# Mutations in a minibinder modeled against Campylobacter Cas2

The target is the CRISPR-associated endoribonuclease Cas2 from Campylobacter, and the binder is a helical protein of 90 residues.

Target sequence: MNLIICYDIRSTKRRNKVSNLLESYGIRANYSVFELDIKESDYHLIKAQISKLIEPKSDKVLFYRICKTCLAKSESLGEGKIFNPLDTYI

Starting binder sequence: MSAIVRALLEKALEDPAYRDRARAVFQNYLVASDDDEEARREADEVIAAAVPGVGEASDDQYDRALRIAKRLLRLLRRNSPDELREILRQ

Backbone model:
Amino acid sequence: MNLIICYDIRSTKRRNKVSNLLESYGIRANYSVFELDIKESDYHLIKAQISKLIEPKSDKVLFYRICKTCLAKSESLGEGKIFNPLDTYI
Amino acid sequence: MSAIVRALLEKALEDPAYRDRARAVFQNYLVASDDDEEARREADEVIAAAVPGVGEASDDQYDRALRIAKRLLRLLRRNSPDELREILRQ
């Protein structure tokens, strides 16, 4: 299954934990956006782990399931440094 | 791919017990508290088992164990064993 995961996490500590977890599963598409191609069992695990890492009163995480055909037709413009917002090396 | 990550991947492919332990240890390390010394010690031990004499070099910007954990887990999660062997041949 293909997922796009977007988050808005104000704490640098919590944000880094979530991004490190997601980097172990997939590819960073932007500062707070990841693309995953995973099994259903991994999806349940990721949701449970993210739930433990975030502060639900202030943090937001969105999980978009996308079909392979729709993903393949997706486009991007521009060029930028998208690995870790605090690290300009890439 | 770094030489350290390559060595870990080679060991994981040849030794299923090591692979299973490395997956569990690195997964726990990614979500563990920053002050969890046991999680860090176990991650360092798993790395040392594959690369004896891993020195102190090159961890001045980022936690080296963290970088290795993210990369190895992503390789194992996104690729079949045959795909991993092909990657290692490059």
């Amino acid at each position: 299954m293909n997922l796009i995961i977007c988050y808005d996490i104000r704490s640098t500590k919590r944000r880094n934990k979530v991004s490190n977890l997601l980097e172990s599963y997939g590819i960073r598409a932007n500062y707070s956006v990841f693309e995953l191609d995973i099994k259903e069992s991994d999806y349940h695990l990721i949701k449970a782990q993210i739930s433990k890492l975030i502060e639900p009163k202030s943090d937001k995480v969105l999980f978009y399931r996308i079909c392979k055909t729709c993903l393949a037709k997706s486009e991007s413009l521009g060029e930028g440094k998208i690995f870790n917002p605090l690290d300009t090396y890439i | 791919m770094s030489a350290i990550v390559r060595a870990l991947l080679e060991k994981a492919l040849e030794d299923p017990a090591y692979r299973d332990r490395a997956r569990a240890v690195f997964q726990n390390y990614l979500v563990a508290s920053d002050d969890d010394e046991e999680a860090r010690r176990e991650a360092d031990e798993v790395i040392a088992a594959a690369v004896p004499g891993v020195g102190e070099a090159s961890d001045d910007q980022y936690d080296r164990a963290l970088r290795i954990a993210k990369r190895l887990l992503r390789l194992l999660r996104r690729n079949s064993p045959d795909e991993l062997r092909e990657i290692l041949r490059q």

The site centers on a target helix bearing Lys17, Asn20, Leu21, Glu23, Ser24 and Tyr25. It extends to Gly26 and Ile27 just beyond, and to Gln49 and Leu53 on another helix. The binder approaches it with helix 2, the following loop and helix 4.

All complexes here are computational models, and the binding outcomes drawn from them are predictions rather than measurements. Each variant is built on and compared with the baseline, the best design up to that point.

## Aspartate 34 to glycine and leucine 73 to arginine

Mutating aspartate 34 to glycine and leucine 73 to arginine is predicted to strongly disfavor binding. In the baseline, loop residue Asp34 forms salt bridges with target Lys13 and Lys17, while Leu73 on helix 4 rests against target Ser24. The variant cannot be placed reliably on the target. Either the lost negative charge or the long, charged replacement for leucine could be responsible, and neither mutation is kept.

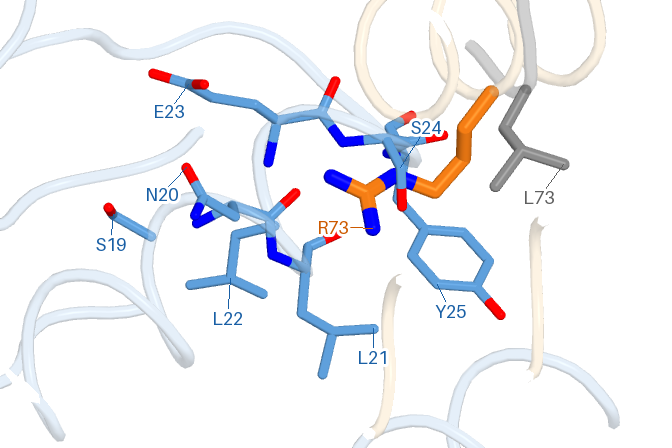
Leucine 73 to arginine, overlaid on the baseline pose near target Ser24, with the old side chain gray, the new one orange and target residues blue. Here and below, any dashes link polar atoms that lie close in one sampled model; the discussion ignores those that don't recur across predictions.

## Serine 33 to threonine

With serine 33 mutated to threonine, predicted binding is weaker than in the baseline. Both residues only graze target Lys17 from the binder's loop, but the neighboring Asp34 loses its salt bridge to target Lys13. The branched side chain may disturb the loop while offering nothing new to the target. Serine stays.

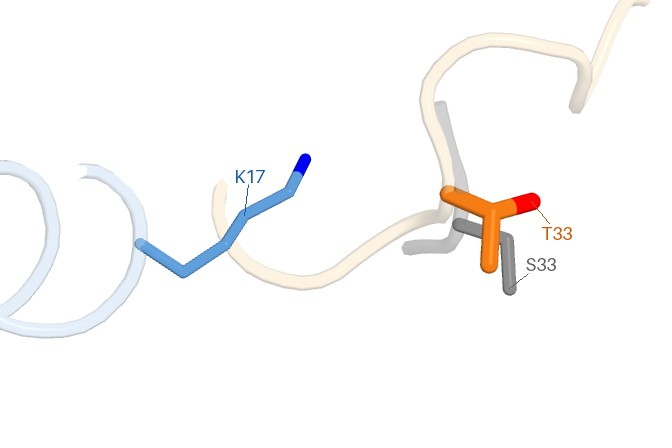
Serine 33 to threonine, beside target Lys17.

## Leucine 30 to aspartate

Given leucine 30 to aspartate, modeled binding drops sharply. Leu30, on helix 2, lies against target Asn20, and with aspartate no dependable binding arrangement emerges. A plausible reason is that a carboxylate is costly to shield from water and cannot replace leucine's nonpolar surface. The mutation is discarded.

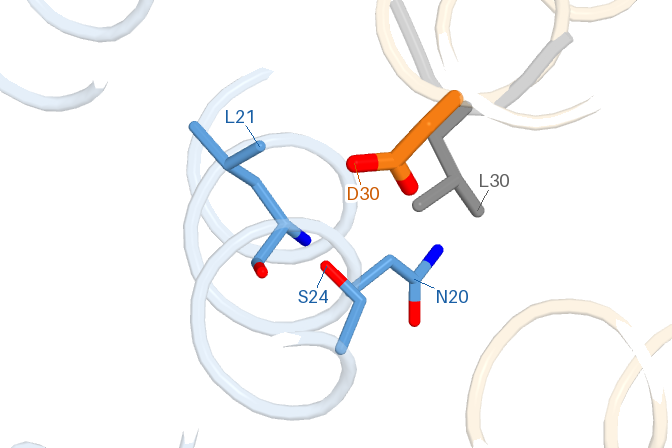
Leucine 30 to aspartate, overlaid on the baseline pose near target Asn20, Leu21 and Ser24.

## Glutamine 27 to threonine and tyrosine 29 to phenylalanine

Together, glutamine 27 to threonine and tyrosine 29 to phenylalanine make the binder a better predicted partner for the target. Both lie on helix 2. Gln27 hydrogen-bonds to target Gln49, which the shorter threonine only brushes, and neither aromatic residue at position 29 holds a lasting target contact. The binder shifts, losing the Asp34 salt bridge to target Lys13 and the Leu66 contact with target Asn20. These losses do not explain the gain, and neither mutation can be credited alone. The pair enters the baseline.

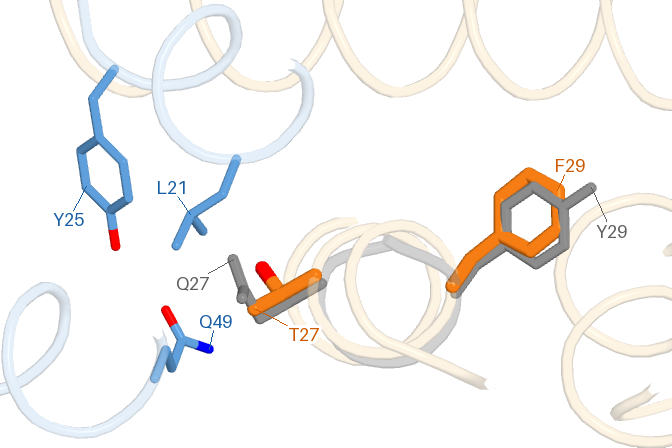
Glutamine 27 to threonine and tyrosine 29 to phenylalanine, with target Leu21, Tyr25 and Gln49.

## Arginine 71 to lysine

The arginine 71 to lysine change is predicted to be neutral for binding. Arg71, on helix 4, makes only glancing contact with target Ile90, and lysine keeps the charge without that contact. The interaction appears dispensable, and the baseline stands.

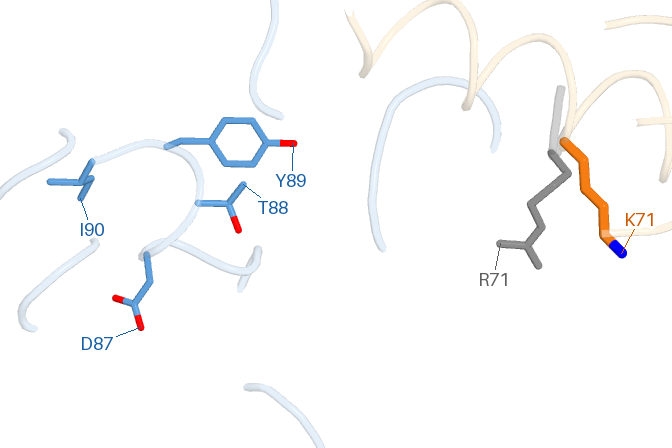
Arginine 71 to lysine, near target Asp87, Thr88, Tyr89 and Ile90.

## Leucine 30 to isoleucine

Within the binding region, leucine 30 to isoleucine favors binding in the model. Ile30 still lies against target Asn20, and its backbone now hydrogen-bonds to that residue. Isoleucine preserves the nonpolar bulk that aspartate lacks, and its branching nearer the main chain may seat helix 2 better for this bond. The mutation is carried forward.

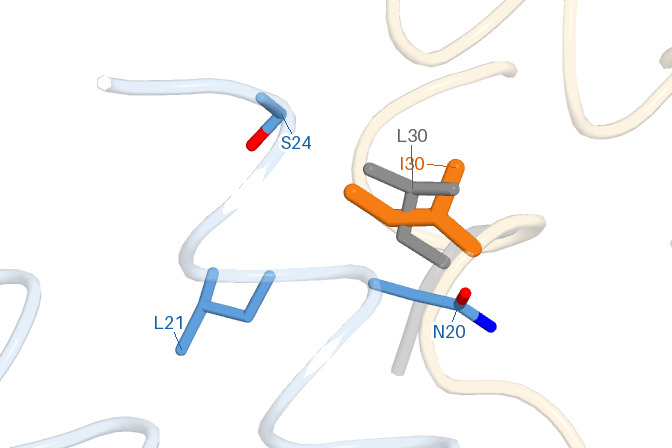
Leucine 30 to isoleucine, with target Asn20, Leu21 and Ser24.

## Leucine 75 to isoleucine

With leucine 75 mutated to isoleucine, predicted binding is essentially unchanged. Although position 75 belongs to helix 4, neither side chain engages the target consistently, so the difference in shape probably has little to act on. Leucine is retained.

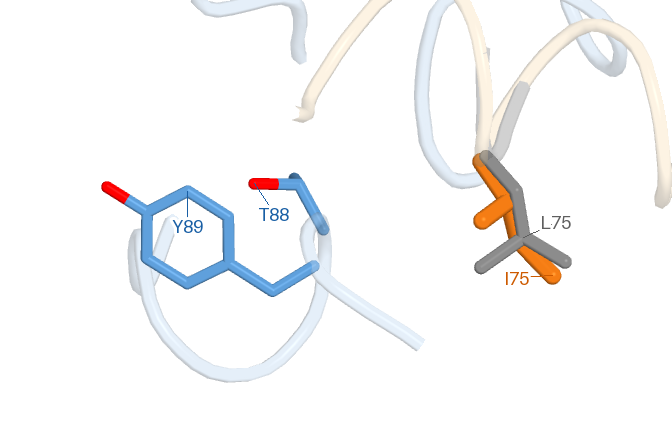
Leucine 75 to isoleucine, near target Thr88 and Tyr89.

## Isoleucine 30 to leucine and arginine 77 to asparagine

Given isoleucine 30 to leucine and arginine 77 to asparagine, computed binding falls steeply. The restored Leu30 loses the backbone hydrogen bond and only skims target Lys17, Asn20 and Leu21. On helix 4, Arg77 hydrogen-bonds to target Ser24 and lies against Tyr25. The shorter asparagine keeps the Tyr25 contact and bonds to the Ser24 backbone.

The binder also moves. Its Arg74 loses hydrogen bonds to the backbones of target Ser24 and Gly26, and its Lys70 no longer nestles against target Glu23. New contacts, Thr27 against target Gln49 and an Arg74 salt bridge to target Glu23, apparently fail to compensate. Leucine has already fared worse than isoleucine at position 30, so the loss cannot be assigned to Asn77 alone. Both mutations are dropped.

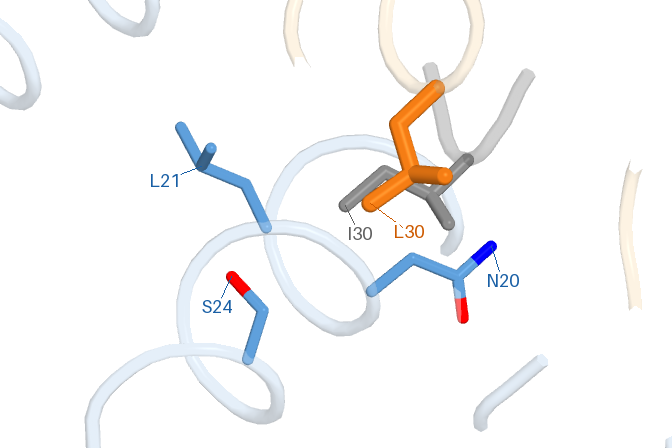
Isoleucine 30 to leucine, with target Asn20, Leu21 and Ser24.

## Serine 33 to aspartate

Serine 33 to aspartate makes the binder engage the target better in the prediction. Where serine barely reaches target Lys17, aspartate forms a salt bridge with it. The gain probably reflects charge pairing, which neither serine nor threonine can supply. Asp33 joins the baseline.

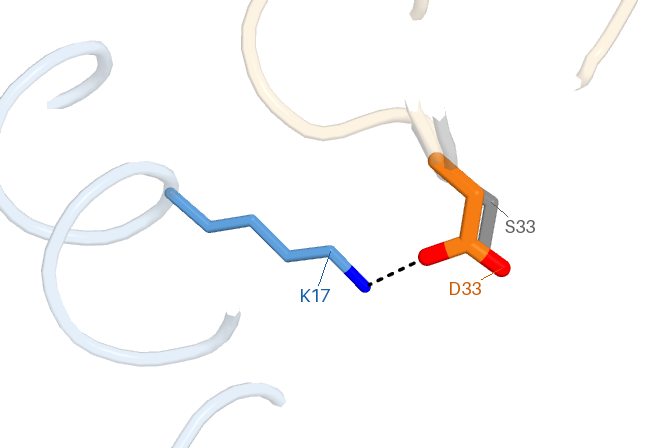
Serine 33 to aspartate, beside target Lys17.

## Aspartate 33 to lysine

The aspartate 33 to lysine change hurts predicted binding. The salt bridge to target Lys17 disappears, and Lys33 finds no stable partner, as expected for like charges. Target Lys17 instead pairs with binder Asp34 and hydrogen-bonds to the backbone of binder Ala32, but this seems an inadequate substitute. Aspartate stays.

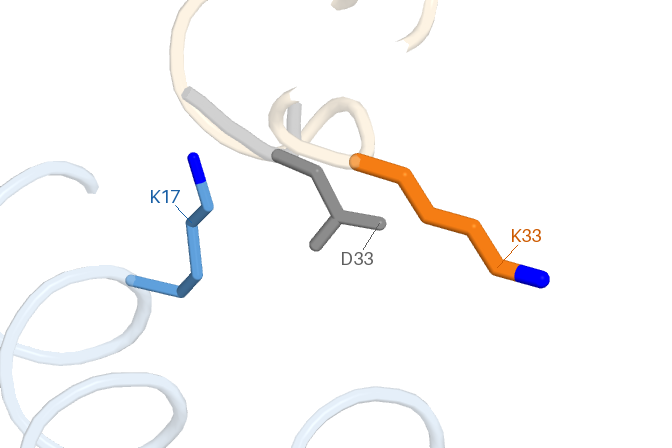
Aspartate 33 to lysine, beside target Lys17.

## Aspartate 59 to glutamate

Aspartate 59 to glutamate has a neutral influence on modeled binding. The mutation lengthens an acidic side chain on a part of helix 4 that stays clear of the target. It is not adopted.

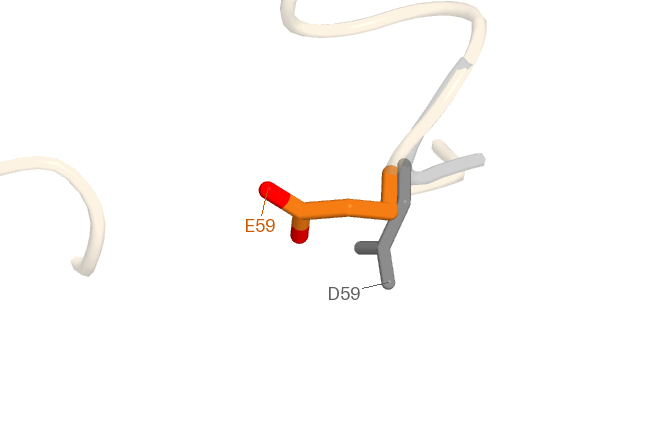
Aspartate 59 to glutamate, with no target residue close enough to draw.

## Alanine 3 to glutamate

With alanine 3 mutated to glutamate, predicted binding remains comparable to the baseline. The added charge sits on helix 1, where neither residue has a partner on the target. Alanine remains.

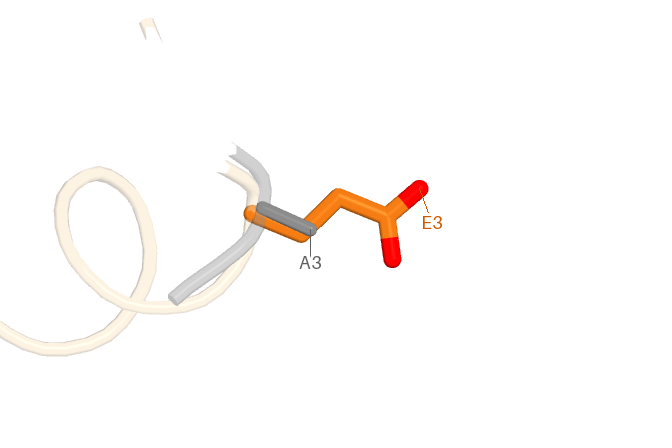
Alanine 3 to glutamate, with no target residue nearby.

## Glutamate 37 to alanine

Given glutamate 37 to alanine, computed binding stays level. Neither residue engages the target from this position on helix 3, so removing the carboxylate breaks no interface contact. The baseline keeps glutamate.

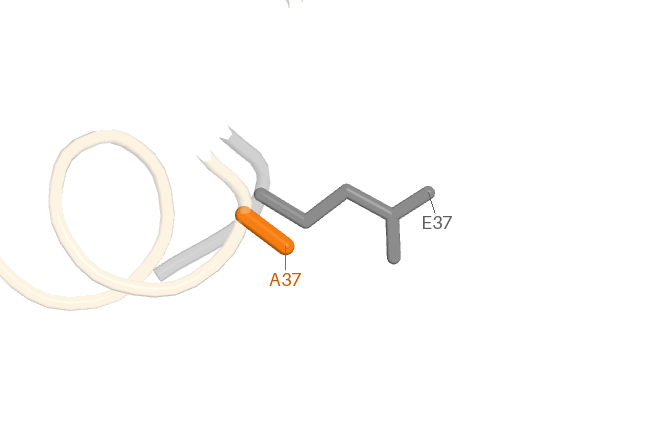
Glutamate 37 to alanine, with no target residue in range.

## Valine 31 to threonine and glutamate 37 to alanine

Valine 31 to threonine, combined with glutamate 37 to alanine, leaves the binder's predicted affinity much the same. Val31, on helix 2, rests against target Leu53. The similarly shaped threonine keeps that contact and adds one with target Leu21, while position 37 again contributes none. Since Ala37 is neutral alone, position 31 appears to tolerate a hydroxyl when size and branching are preserved. Neither mutation is kept.

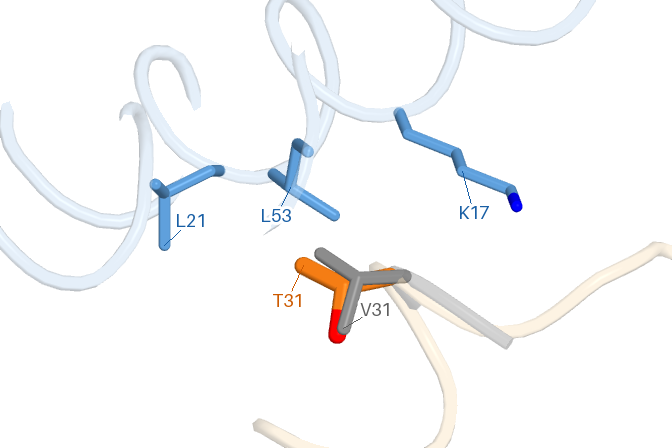
Valine 31 to threonine, with target Lys17, Leu21 and Leu53.

## Arginine 40 to tryptophan

The arginine 40 to tryptophan change is neutral for predicted binding. Despite its large aromatic surface, tryptophan reaches the target from helix 3 no better than arginine does. Arginine is retained.

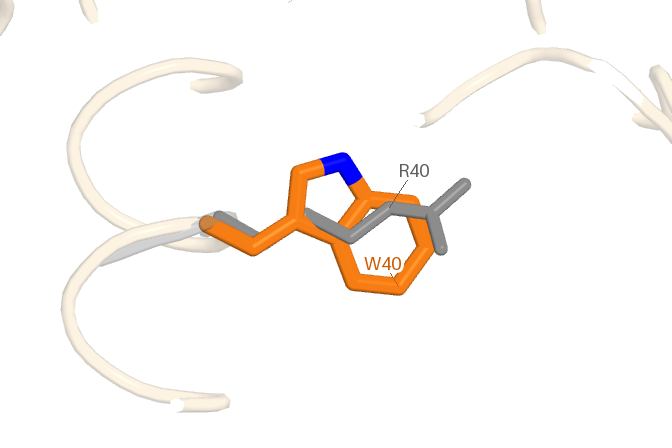
Arginine 40 to tryptophan, with no target residue close by.

## Glutamate 14 to alanine

Glutamate 14 to alanine has no appreciable influence on modeled binding. This helix 1 position lies outside the interface with either residue, and the mutation is not carried forward.

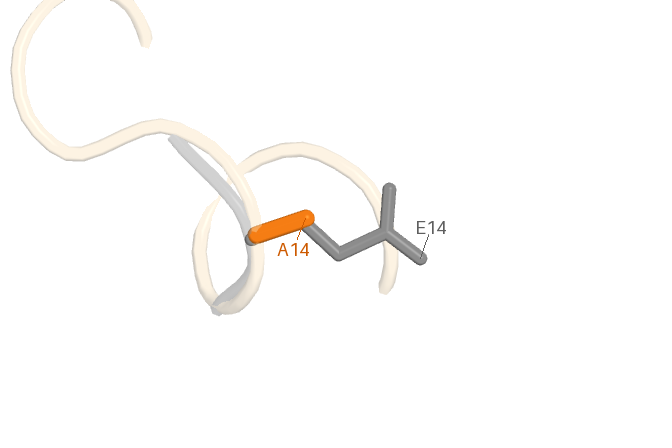
Glutamate 14 to alanine, with no target residue near enough to show.

## Isoleucine 87 to valine

With isoleucine 87 mutated to valine, predicted binding is about that of the baseline. The mutation trims a nonpolar side chain on helix 5, and neither version maintains contact with the target. Isoleucine stays.

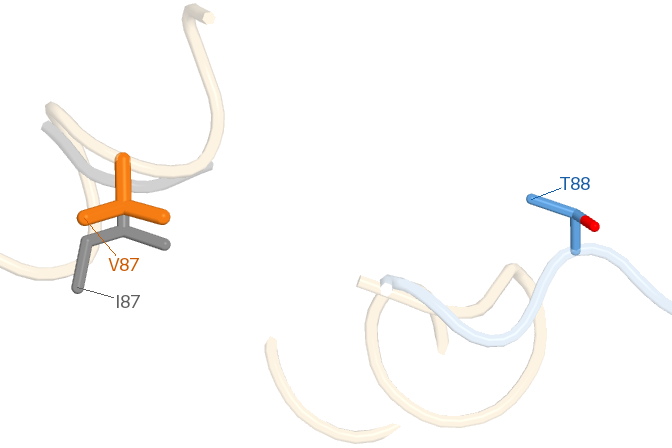
Isoleucine 87 to valine, near target Thr88.

## The resulting design

The best design overall carries glutamine 27 to threonine, tyrosine 29 to phenylalanine, leucine 30 to isoleucine and serine 33 to aspartate. It is predicted to bind far better than the starting design, and its interface is modeled with confidence.

Final binder sequence: MSAIVRALLEKALEDPAYRDRARAVFTNFIVADDDDEEARREADEVIAAAVPGVGEASDDQYDRALRIAKRLLRLLRRNSPDELREILRQ

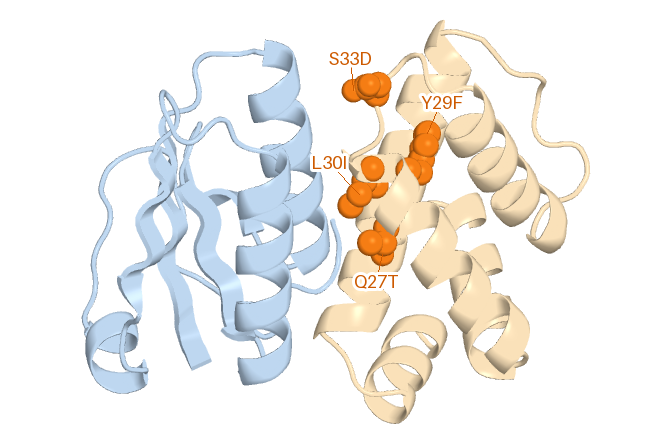
The whole final complex, with the target pale blue, the binder pale orange and side chains that differ from the start as orange spheres.

## What the predictions favor against Cas2

On helix 2 and its loop, the predictions favor a branched nonpolar residue at binder position 30, with isoleucine preferred to leucine against target Asn20, and an aspartate at position 33 to pair with target Lys17. A small branched residue, valine or threonine, suits position 31 against target Leu53. Thr27 and Phe29 are favored as a pair, for reasons the contacts leave open.

Helix 4 supplies the rest of the modeled interface. Binder Leu66 and Leu73 provide nonpolar surface against target Asn20 and Ser24, respectively. Binder Lys70 hydrogen-bonds to target Asn20 and forms a salt bridge with Glu23, Arg74 bonds to the target backbone at Ser24 and Gly26, and Arg77 bonds to target Ser24 while lying against Tyr25. None of these is mutated alone, so the case for leucines and long basic side chains here rests mainly on their contacts.

The predictions argue against aspartate at position 30, threonine or lysine at position 33, and the combinations Gly34 with Arg73 and Leu30 with Asn77. The mutations tried away from the interface offer no predicted gain.